Q: The target is a bacterial glutaredoxin: MKKITIYSTRICPYCVRAKNFFNKKNLEYTEIMIDRDPEQMREMMEKSGRQSVPQIFIGDYHVGGFDDLIEYDMDGKLEGLLG
The starting minibinder is: PKKLFKKIENIKTKEEAIEFAKEFKKEIDKEAEKVKKEGEKRKKEAAFLEDQQAVIQNTIDQLEKDEEEDPELLELAKMAIAMLLKEFLEFLAQ

Here is the predicted structure of the unmutated complex.
Amino acid sequence: MKKITIYSTRICPYCVRAKNFFNKKNLEYTEIMIDRDPEQMREMMEKSGRQSVPQIFIGDYHVGGFDDLIEYDMDGKLEGLLG
Amino acid sequence: PKKLFKKIENIKTKEEAIEFAKEFKKEIDKEAEKVKKEGEKRKKEAAFLEDQQAVIQNTIDQLEKDEEEDPELLELAKMAIAMLLKEFLEFLAQ
């Protein structure tokens, strides 16, 4: 199963919602905190092309933010990404 | 509702943010318990309120453990509280 990575900040409503979504599905994730961390912020921006949190990756695949995650799940595409 | 958002804007300390967030959480909890008693038919609403509870509690927890009194964290908290309040008031109005 592919690794789930979430870029977050310490206080981030949609990051909490994404984590809750994964928890309800019994999916483990790694959280990378970017607040006050310019290197991690830069890494997120380079990998995603975006400046906002959350940014969600499954393996090397950029899913996007919380709305994108929910759309992938509703379309039945999430399990294919996880492998 | 304008008065509550103005109050959020005027928060200047983490102690004020914590107090507002805890009072707000009491209202979220009350509504969540009401919806839970109405059972399965309100499953989506219960899930929404559970997410509200999780976000506000995380906000309180992060503020309480912030010994540095980081002004950036305070701004994130105020933004989160305002967002949750807007969503909660919209939920109550439906």

A: Every structure and binding outcome here is a prediction from a modelled interface, not a measurement.

Q: Binder Glu50 grazes target Lys24, and binder Glu72 grazes target Arg36. Would Glu50Asp + Glu72Leu be expected to raise or lower binding?

A: Neither, most likely. Asp50 has no lasting contact, while Leu72 rests against target Asp35. The starting design remains the template, the best design so far, on which each variant is built.

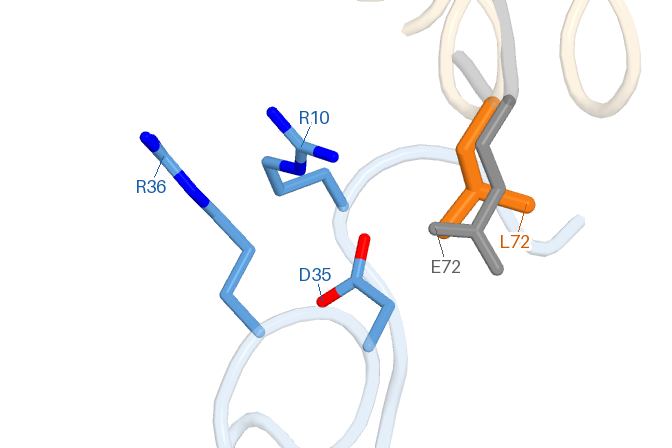
Glu72Leu, with the old side chain gray, the new one orange, and target Arg10, Asp35 and Arg36 blue. The close-ups each come from a single predicted structure, whose polar contacts are dashed; the text counts only contacts that most of the models share.

Q: Binder Glu87, in helix 4, forms a salt bridge with target Arg17. Is Glu87Ser a gain, a loss or a wash?

A: A predicted wash, so Glu87 stays. Serine hardly reaches Arg17, but a new bridge between binder Glu50 and target Lys24 may compensate.

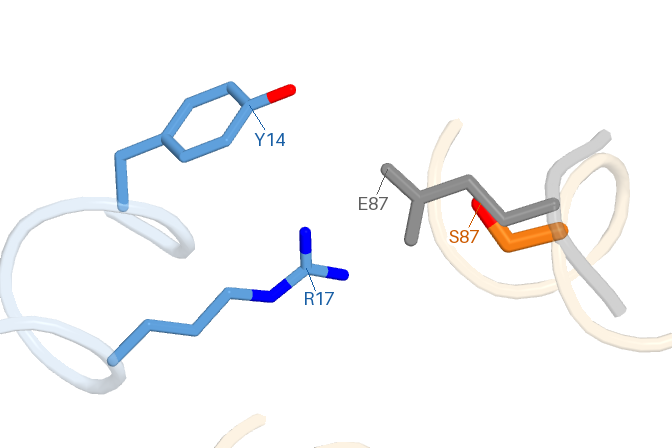
Glu87Ser with target Tyr14 and Arg17.

Q: Binder Glu50 and Leu84 lightly touch target Lys24 and Arg17, respectively. Does Glu50Arg + Leu84Val improve the fit?

A: No, modelled binding is about level, and neither is kept. Arg50 brushes target Asn20, and Val84 still brushes Arg17. Binder Gln52 gains a hydrogen bond to Arg17, perhaps offset by binder Thr59 loosening from target Ile11.

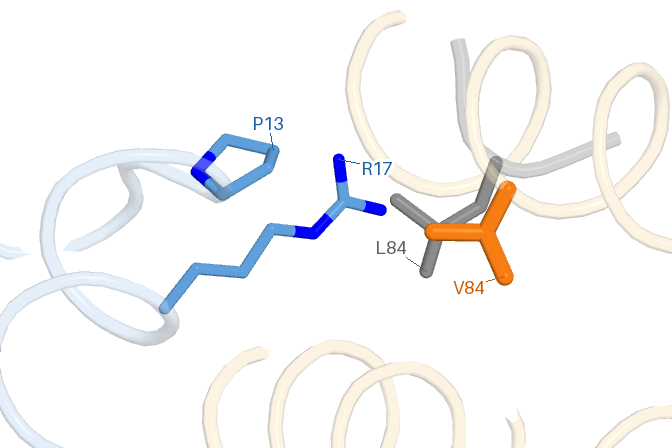
Leu84Val with target Pro13 and Arg17.

Q: Binder Lys7 has no stable target contact, while Val55, in helix 3, lies against target Pro13 and Val16. Does Lys7Gln + Val55Ile leave affinity unchanged?

A: No, predicted affinity increases, and both replacements enter the template. Ile55 keeps valine's contacts and also reaches target Arg17, although binder Asn58 leaves target Val16. The extra carbon plausibly covers this helical patch better, but the pair doesn't isolate its effect.

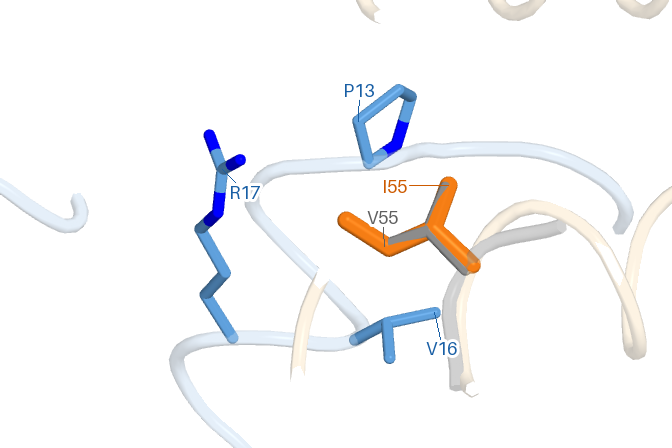
Val55Ile with target Pro13, Val16 and Arg17.

Q: Binder Ala54 skims target Val16 and Asn20, and binder Glu87 pairs with target Arg17. What is the net effect of Ala54Gly + Glu87Ser?

A: A large predicted loss, so the template stands. The binder cannot be placed reliably on the target. Since Glu87Ser alone is tolerated in the starting design, suspicion falls on glycine, whose flexibility may destabilize helix 3.

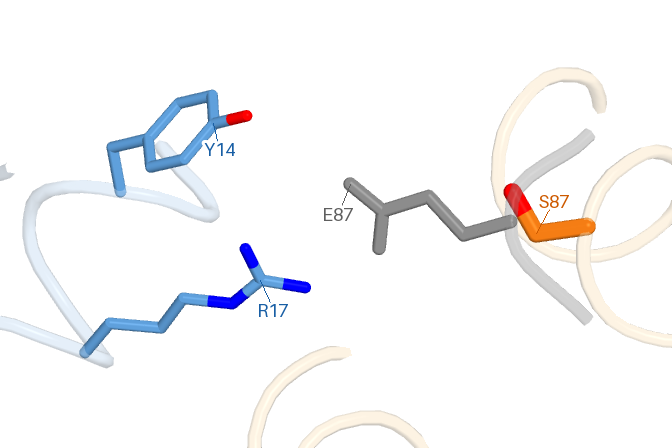
Glu87Ser beside target Tyr14 and Arg17.

Q: Binder Pro1, at the chain's start, and Glu9, in helix 1, make no lasting target contact. Could Pro1Ser + Glu9Lys boost binding?

A: Yes, it is predicted to, and both are carried forward. Neither new residue engages the target. Binder Asp70 gains packing against target Arg36, but the contacts don't explain how these replacements would cause that.

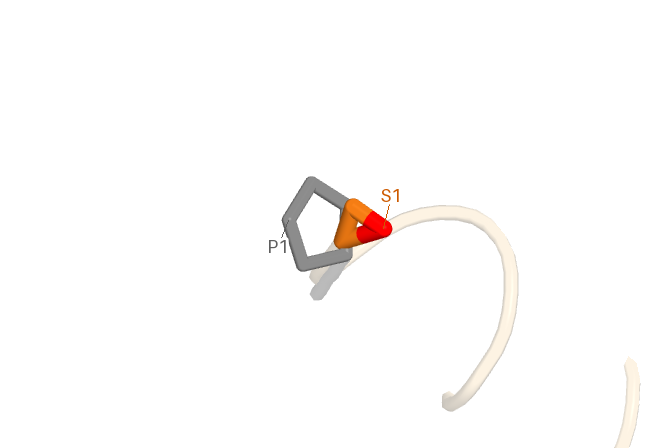
Pro1Ser, with no target residue near enough to draw.

Q: Binder Asp70, in a loop, bridges to target Arg10 and Arg36, and binder Ala80, in helix 4, sits against target Pro13. Would Asp70Glu + Ala80Tyr raise or lower binding?

A: Lower it, by prediction, so neither is kept. Glu70 retains the bridges and Tyr80 touches target Ile11 as well as Pro13. However, binder Thr59 and Leu76 lose their packing on Ile11, and binder Met83 leaves target Tyr14. The bulky ring may displace its neighbours.

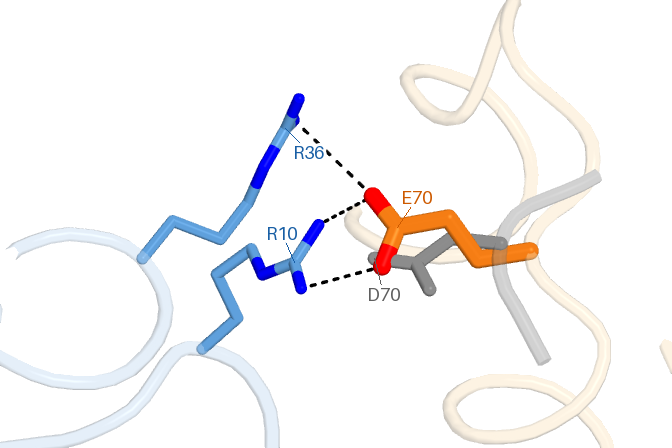
Asp70Glu with target Arg10 and Arg36.

Q: Binder Ala77, in helix 4, only just meets target Ile11. Ala77Gln: gain, loss or wash?

A: A heavy predicted loss, and Ala77 stays. No dependable bound arrangement emerges, so it is only an inference that a long polar side chain lacks room here.

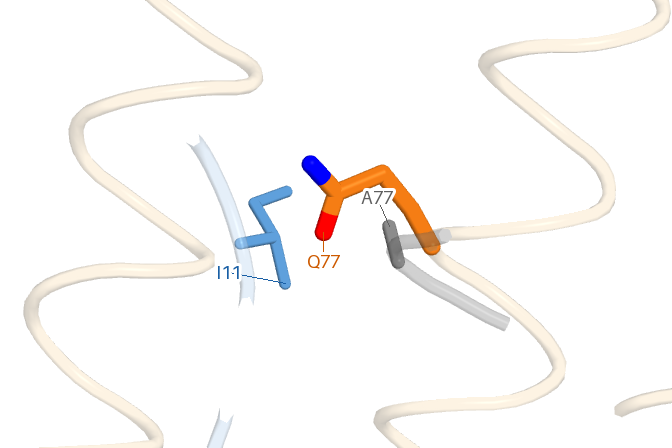
Ala77Gln laid onto the earlier design's pose, with target Ile11.

Q: Binder Phe24, in helix 2, has no persistent contact with the target. Does Phe24Leu improve binding?

A: Yes, computed binding improves, and Leu24 joins the template. It doesn't engage the target either, so the contacts offer no explanation. An effect on the binder's own packing is possible.

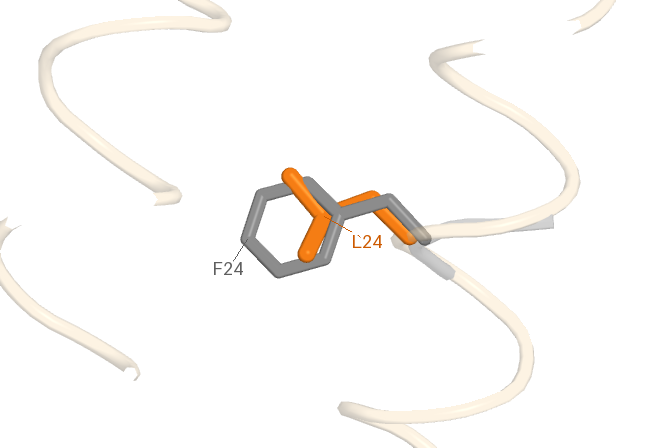
Phe24Leu, with no target residue close enough to show.

Q: In helix 4, binder Leu73 lies against target Arg10 and Ile11, and binder Met83 against target Pro13 and Tyr14. Does Leu73Asp + Met83Ile leave affinity intact?

A: No, predicted affinity drops sharply, and both are discarded. Asp73 bridges to target Arg36 but sits near the like charge of target Asp35, while Ile83 scarcely reaches Pro13. The bridges from binder Glu68 to Arg36 and binder Asp70 to Arg10 disappear. Lost nonpolar contact and disturbed charge pairing may both contribute.

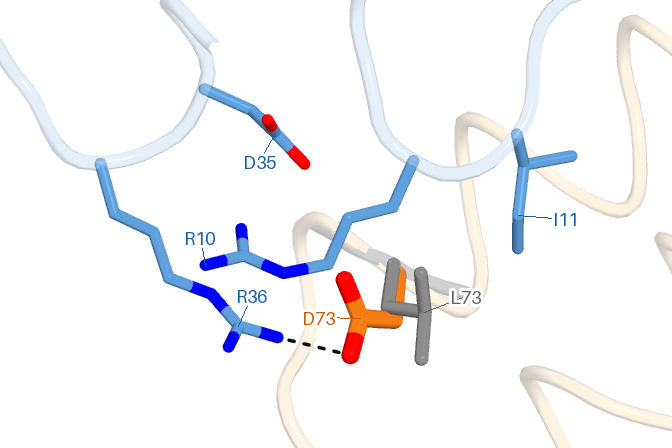
Leu73Asp with target Arg10, Ile11, Asp35 and Arg36.

Q: Binder Thr59 now only grazes target Ile11, while binder Met83 covers target Pro13 and Tyr14. What is the net effect of Thr59Leu + Met83Ile?

A: A large modelled loss, leaving the template as it is. Leu59 settles against Ile11, but binder Leu76 loses that contact, and binder Asn58 loses its hydrogen bond to the backbone of target Arg10. Ile83 again hardly meets Pro13, suggesting that methionine's reach matters, though no variant isolates it.

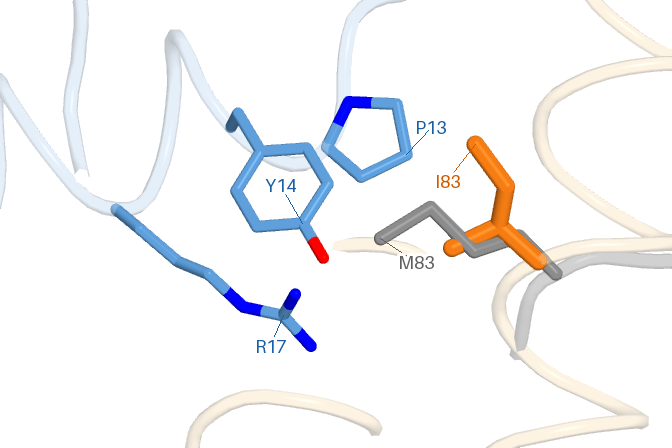
Met83Ile with target Pro13, Tyr14 and Arg17.

Q: Binder Leu76, in helix 4, rests on target Ile11. Could Leu76Ile strengthen binding?

A: No, it is expected to stay about level, so Leu76 remains. Isoleucine also rests on Ile11, and similar nonpolar bulk probably does the same job.

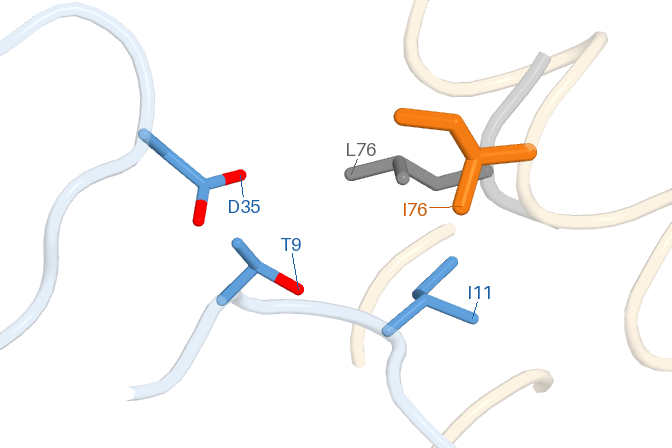
Leu76Ile with target Thr9, Ile11 and Asp35.

Q: Binder Ala80 sits against target Pro13. Would Ala80Pro raise or lower binding?

A: Lower it greatly, the prediction says, so alanine stays. Pro80 contacts target Ile11 instead. Binder Glu68 loses its bridge to target Arg36, and binder Asp70 and Leu73 lose their hold on target Arg10. Proline lacks the backbone hydrogen bond donor a helix needs, so it may distort helix 4 and shift the preceding loop.

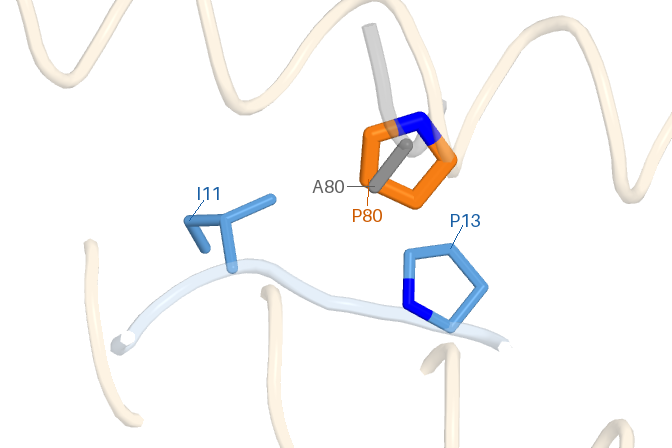
Ala80Pro with target Ile11 and Pro13.

Q: Binder Phe48, in helix 3, brushes target Arg17, and binder Leu76 meets target Ile11. Is Phe48Tyr + Leu76Phe a gain, a loss or a wash?

A: A computed wash, and neither is adopted. Tyr48 still brushes Arg17 and Phe76 still meets Ile11. Position 76 seems to accept several hydrophobic shapes.

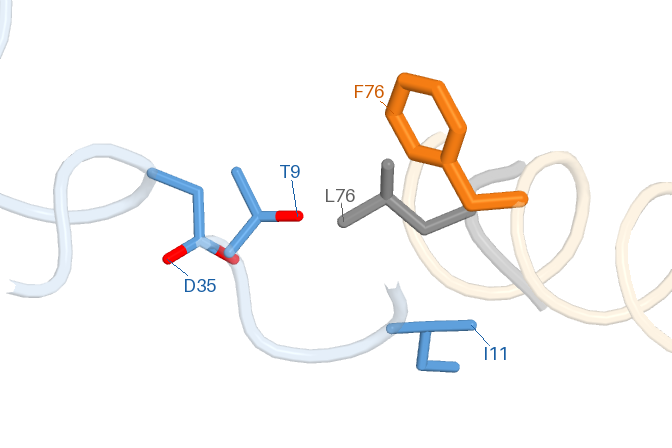
Leu76Phe with target Thr9, Ile11 and Asp35.

Q: Binder Asp70 pairs with target Arg10 and Arg36, and binder Ala80 touches target Pro13. Does Asp70Gln + Ala80Val improve complementarity?

A: No, predicted binding is far worse, and the template holds. Neutral Gln70 trades the salt bridges for a hydrogen bond to Arg10. Val80 touches target Ile11 and Pro13, while binder Met83 leaves target Tyr14. The missing charge, crowding at position 80, or both could be responsible.

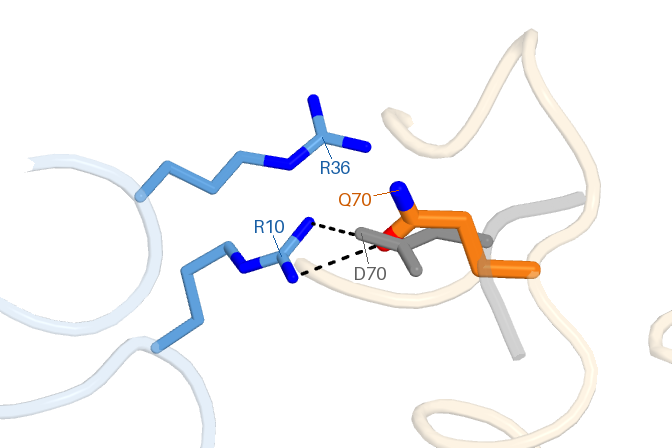
Asp70Gln with target Arg10 and Arg36.

Q: Binder Glu72 has no stable contact in this template, while Glu87 bridges to target Arg17. Does Glu72Asn + Glu87Arg preserve affinity?

A: No, modelled affinity falls steeply, so both are dropped. Asn72 stays unengaged. Arg87 hydrogen-bonds to target Tyr14 but brings positive charge close to Arg17, and binder Met83 loses Tyr14. Given the tolerance for serine alone, reversing this charge probably costs more than removing it.

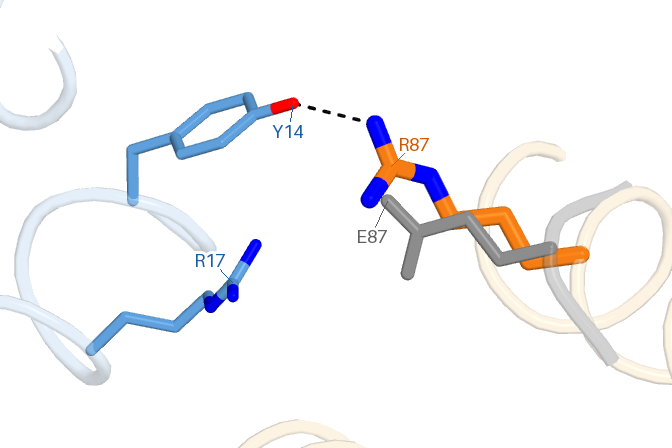
Glu87Arg with target Tyr14 and Arg17.

Q: Binder Ile55 spans target Pro13, Val16 and Arg17. What is the net effect of Ile55Ala?

A: A predicted loss, so Ile55 stays. Alanine reaches only Pro13, and binder Leu76 slips off target Ile11. This lone replacement supports the idea that the patch rewards a larger nonpolar side chain.

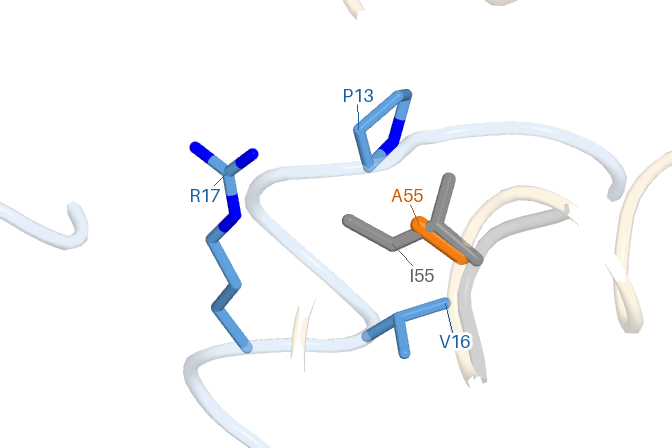
Ile55Ala with target Pro13, Val16 and Arg17.

Q: Binder Asp70 bridges to target Arg10 and Arg36, and binder Leu73 lies on target Arg10 and Ile11. Could Asp70Glu + Leu73Lys boost binding?

A: No, it is expected to reduce binding, and neither is kept. Glu70 preserves the bridges, but Lys73 gives up leucine's packing and puts positive charge near Arg10, making it the likelier cause. Binder Glu67 gains a bridge to Arg10 as binder Glu68 loses its bridge to Arg36.

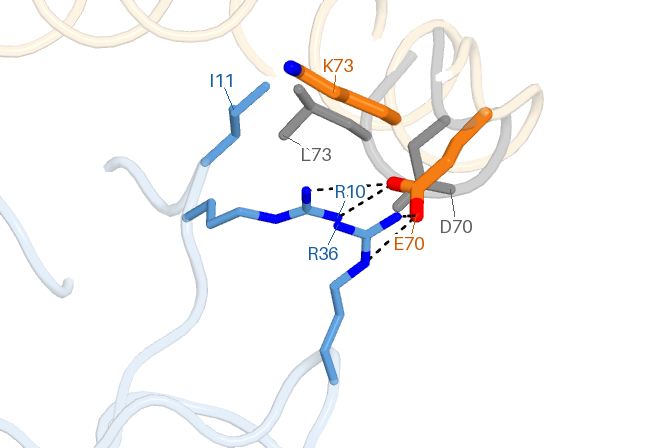
Asp70Glu + Leu73Lys with target Arg10, Ile11 and Arg36.

Q: Binder Gln62, in helix 3, and Leu73 both lie against target Arg10 and Ile11. Would Gln62Met + Leu73Phe raise or lower binding?

A: Lower it, by prediction, so the template is unchanged. Both new residues keep those contacts, yet binder Asp70 loses its bridge to Arg10 and binder Leu76 leaves Ile11. The added bulk may push these neighbours aside.

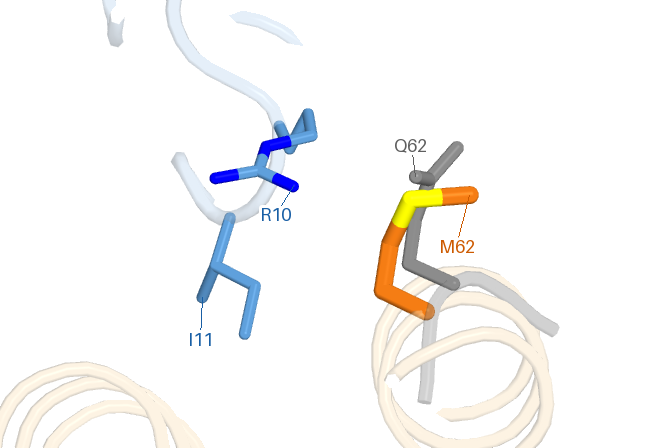
Gln62Met with target Arg10 and Ile11.

Q: Which design is best overall?

A: The template carrying Pro1Ser + Lys7Gln + Glu9Lys + Phe24Leu + Val55Ile. It is predicted to bind far better than the start, with a confidently modelled interface: SKKLFKQIKNIKTKEEAIEFAKELKKEIDKEAEKVKKEGEKRKKEAAFLEDQQAIIQNTIDQLEKDEEEDPELLELAKMAIAMLLKEFLEFLAQ

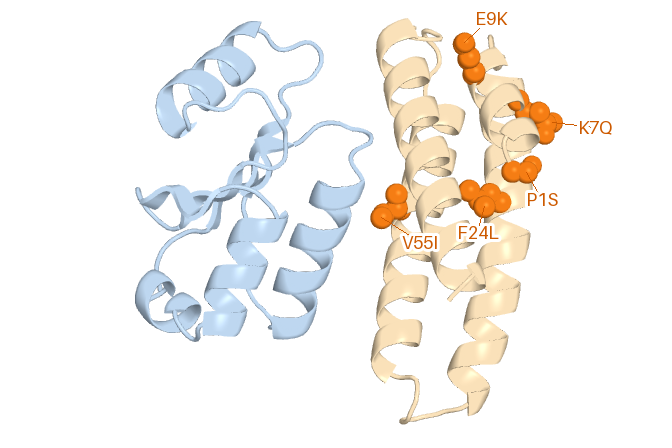
The final complex, with the target pale blue, the binder pale orange, and side chains that differ from the start as orange spheres.

Q: What does this target want from a binder?

A: The predictions favor close, mostly nonpolar packing over target Ile11, Pro13, Tyr14 and Val16. On the binder, that means isoleucine at 55, leucine at 73, a hydrophobic residue at 76 and long, flexible methionine at 83, with small alanines at 54, 77 and 80. Binder Gln62 adds packing, while hydrogen bonds join binder Asn58 to the backbone of target Arg10 and binder Asp51 to target Asn20.

Around that patch, they favor acidic side chains facing the target's arginines: binder Glu68 at Arg36, binder Asp70 at Arg10 and Arg36, and, less strictly, binder Glu87 at Arg17.

They disfavor shrinking binder position 55, glutamine at 77 and proline at 80. On the weaker evidence of paired replacements, they also argue against glycine at 54, a neutral residue at 70, either charge at 73, extra bulk at 73 or 80, isoleucine at 83 and positive charge at 87.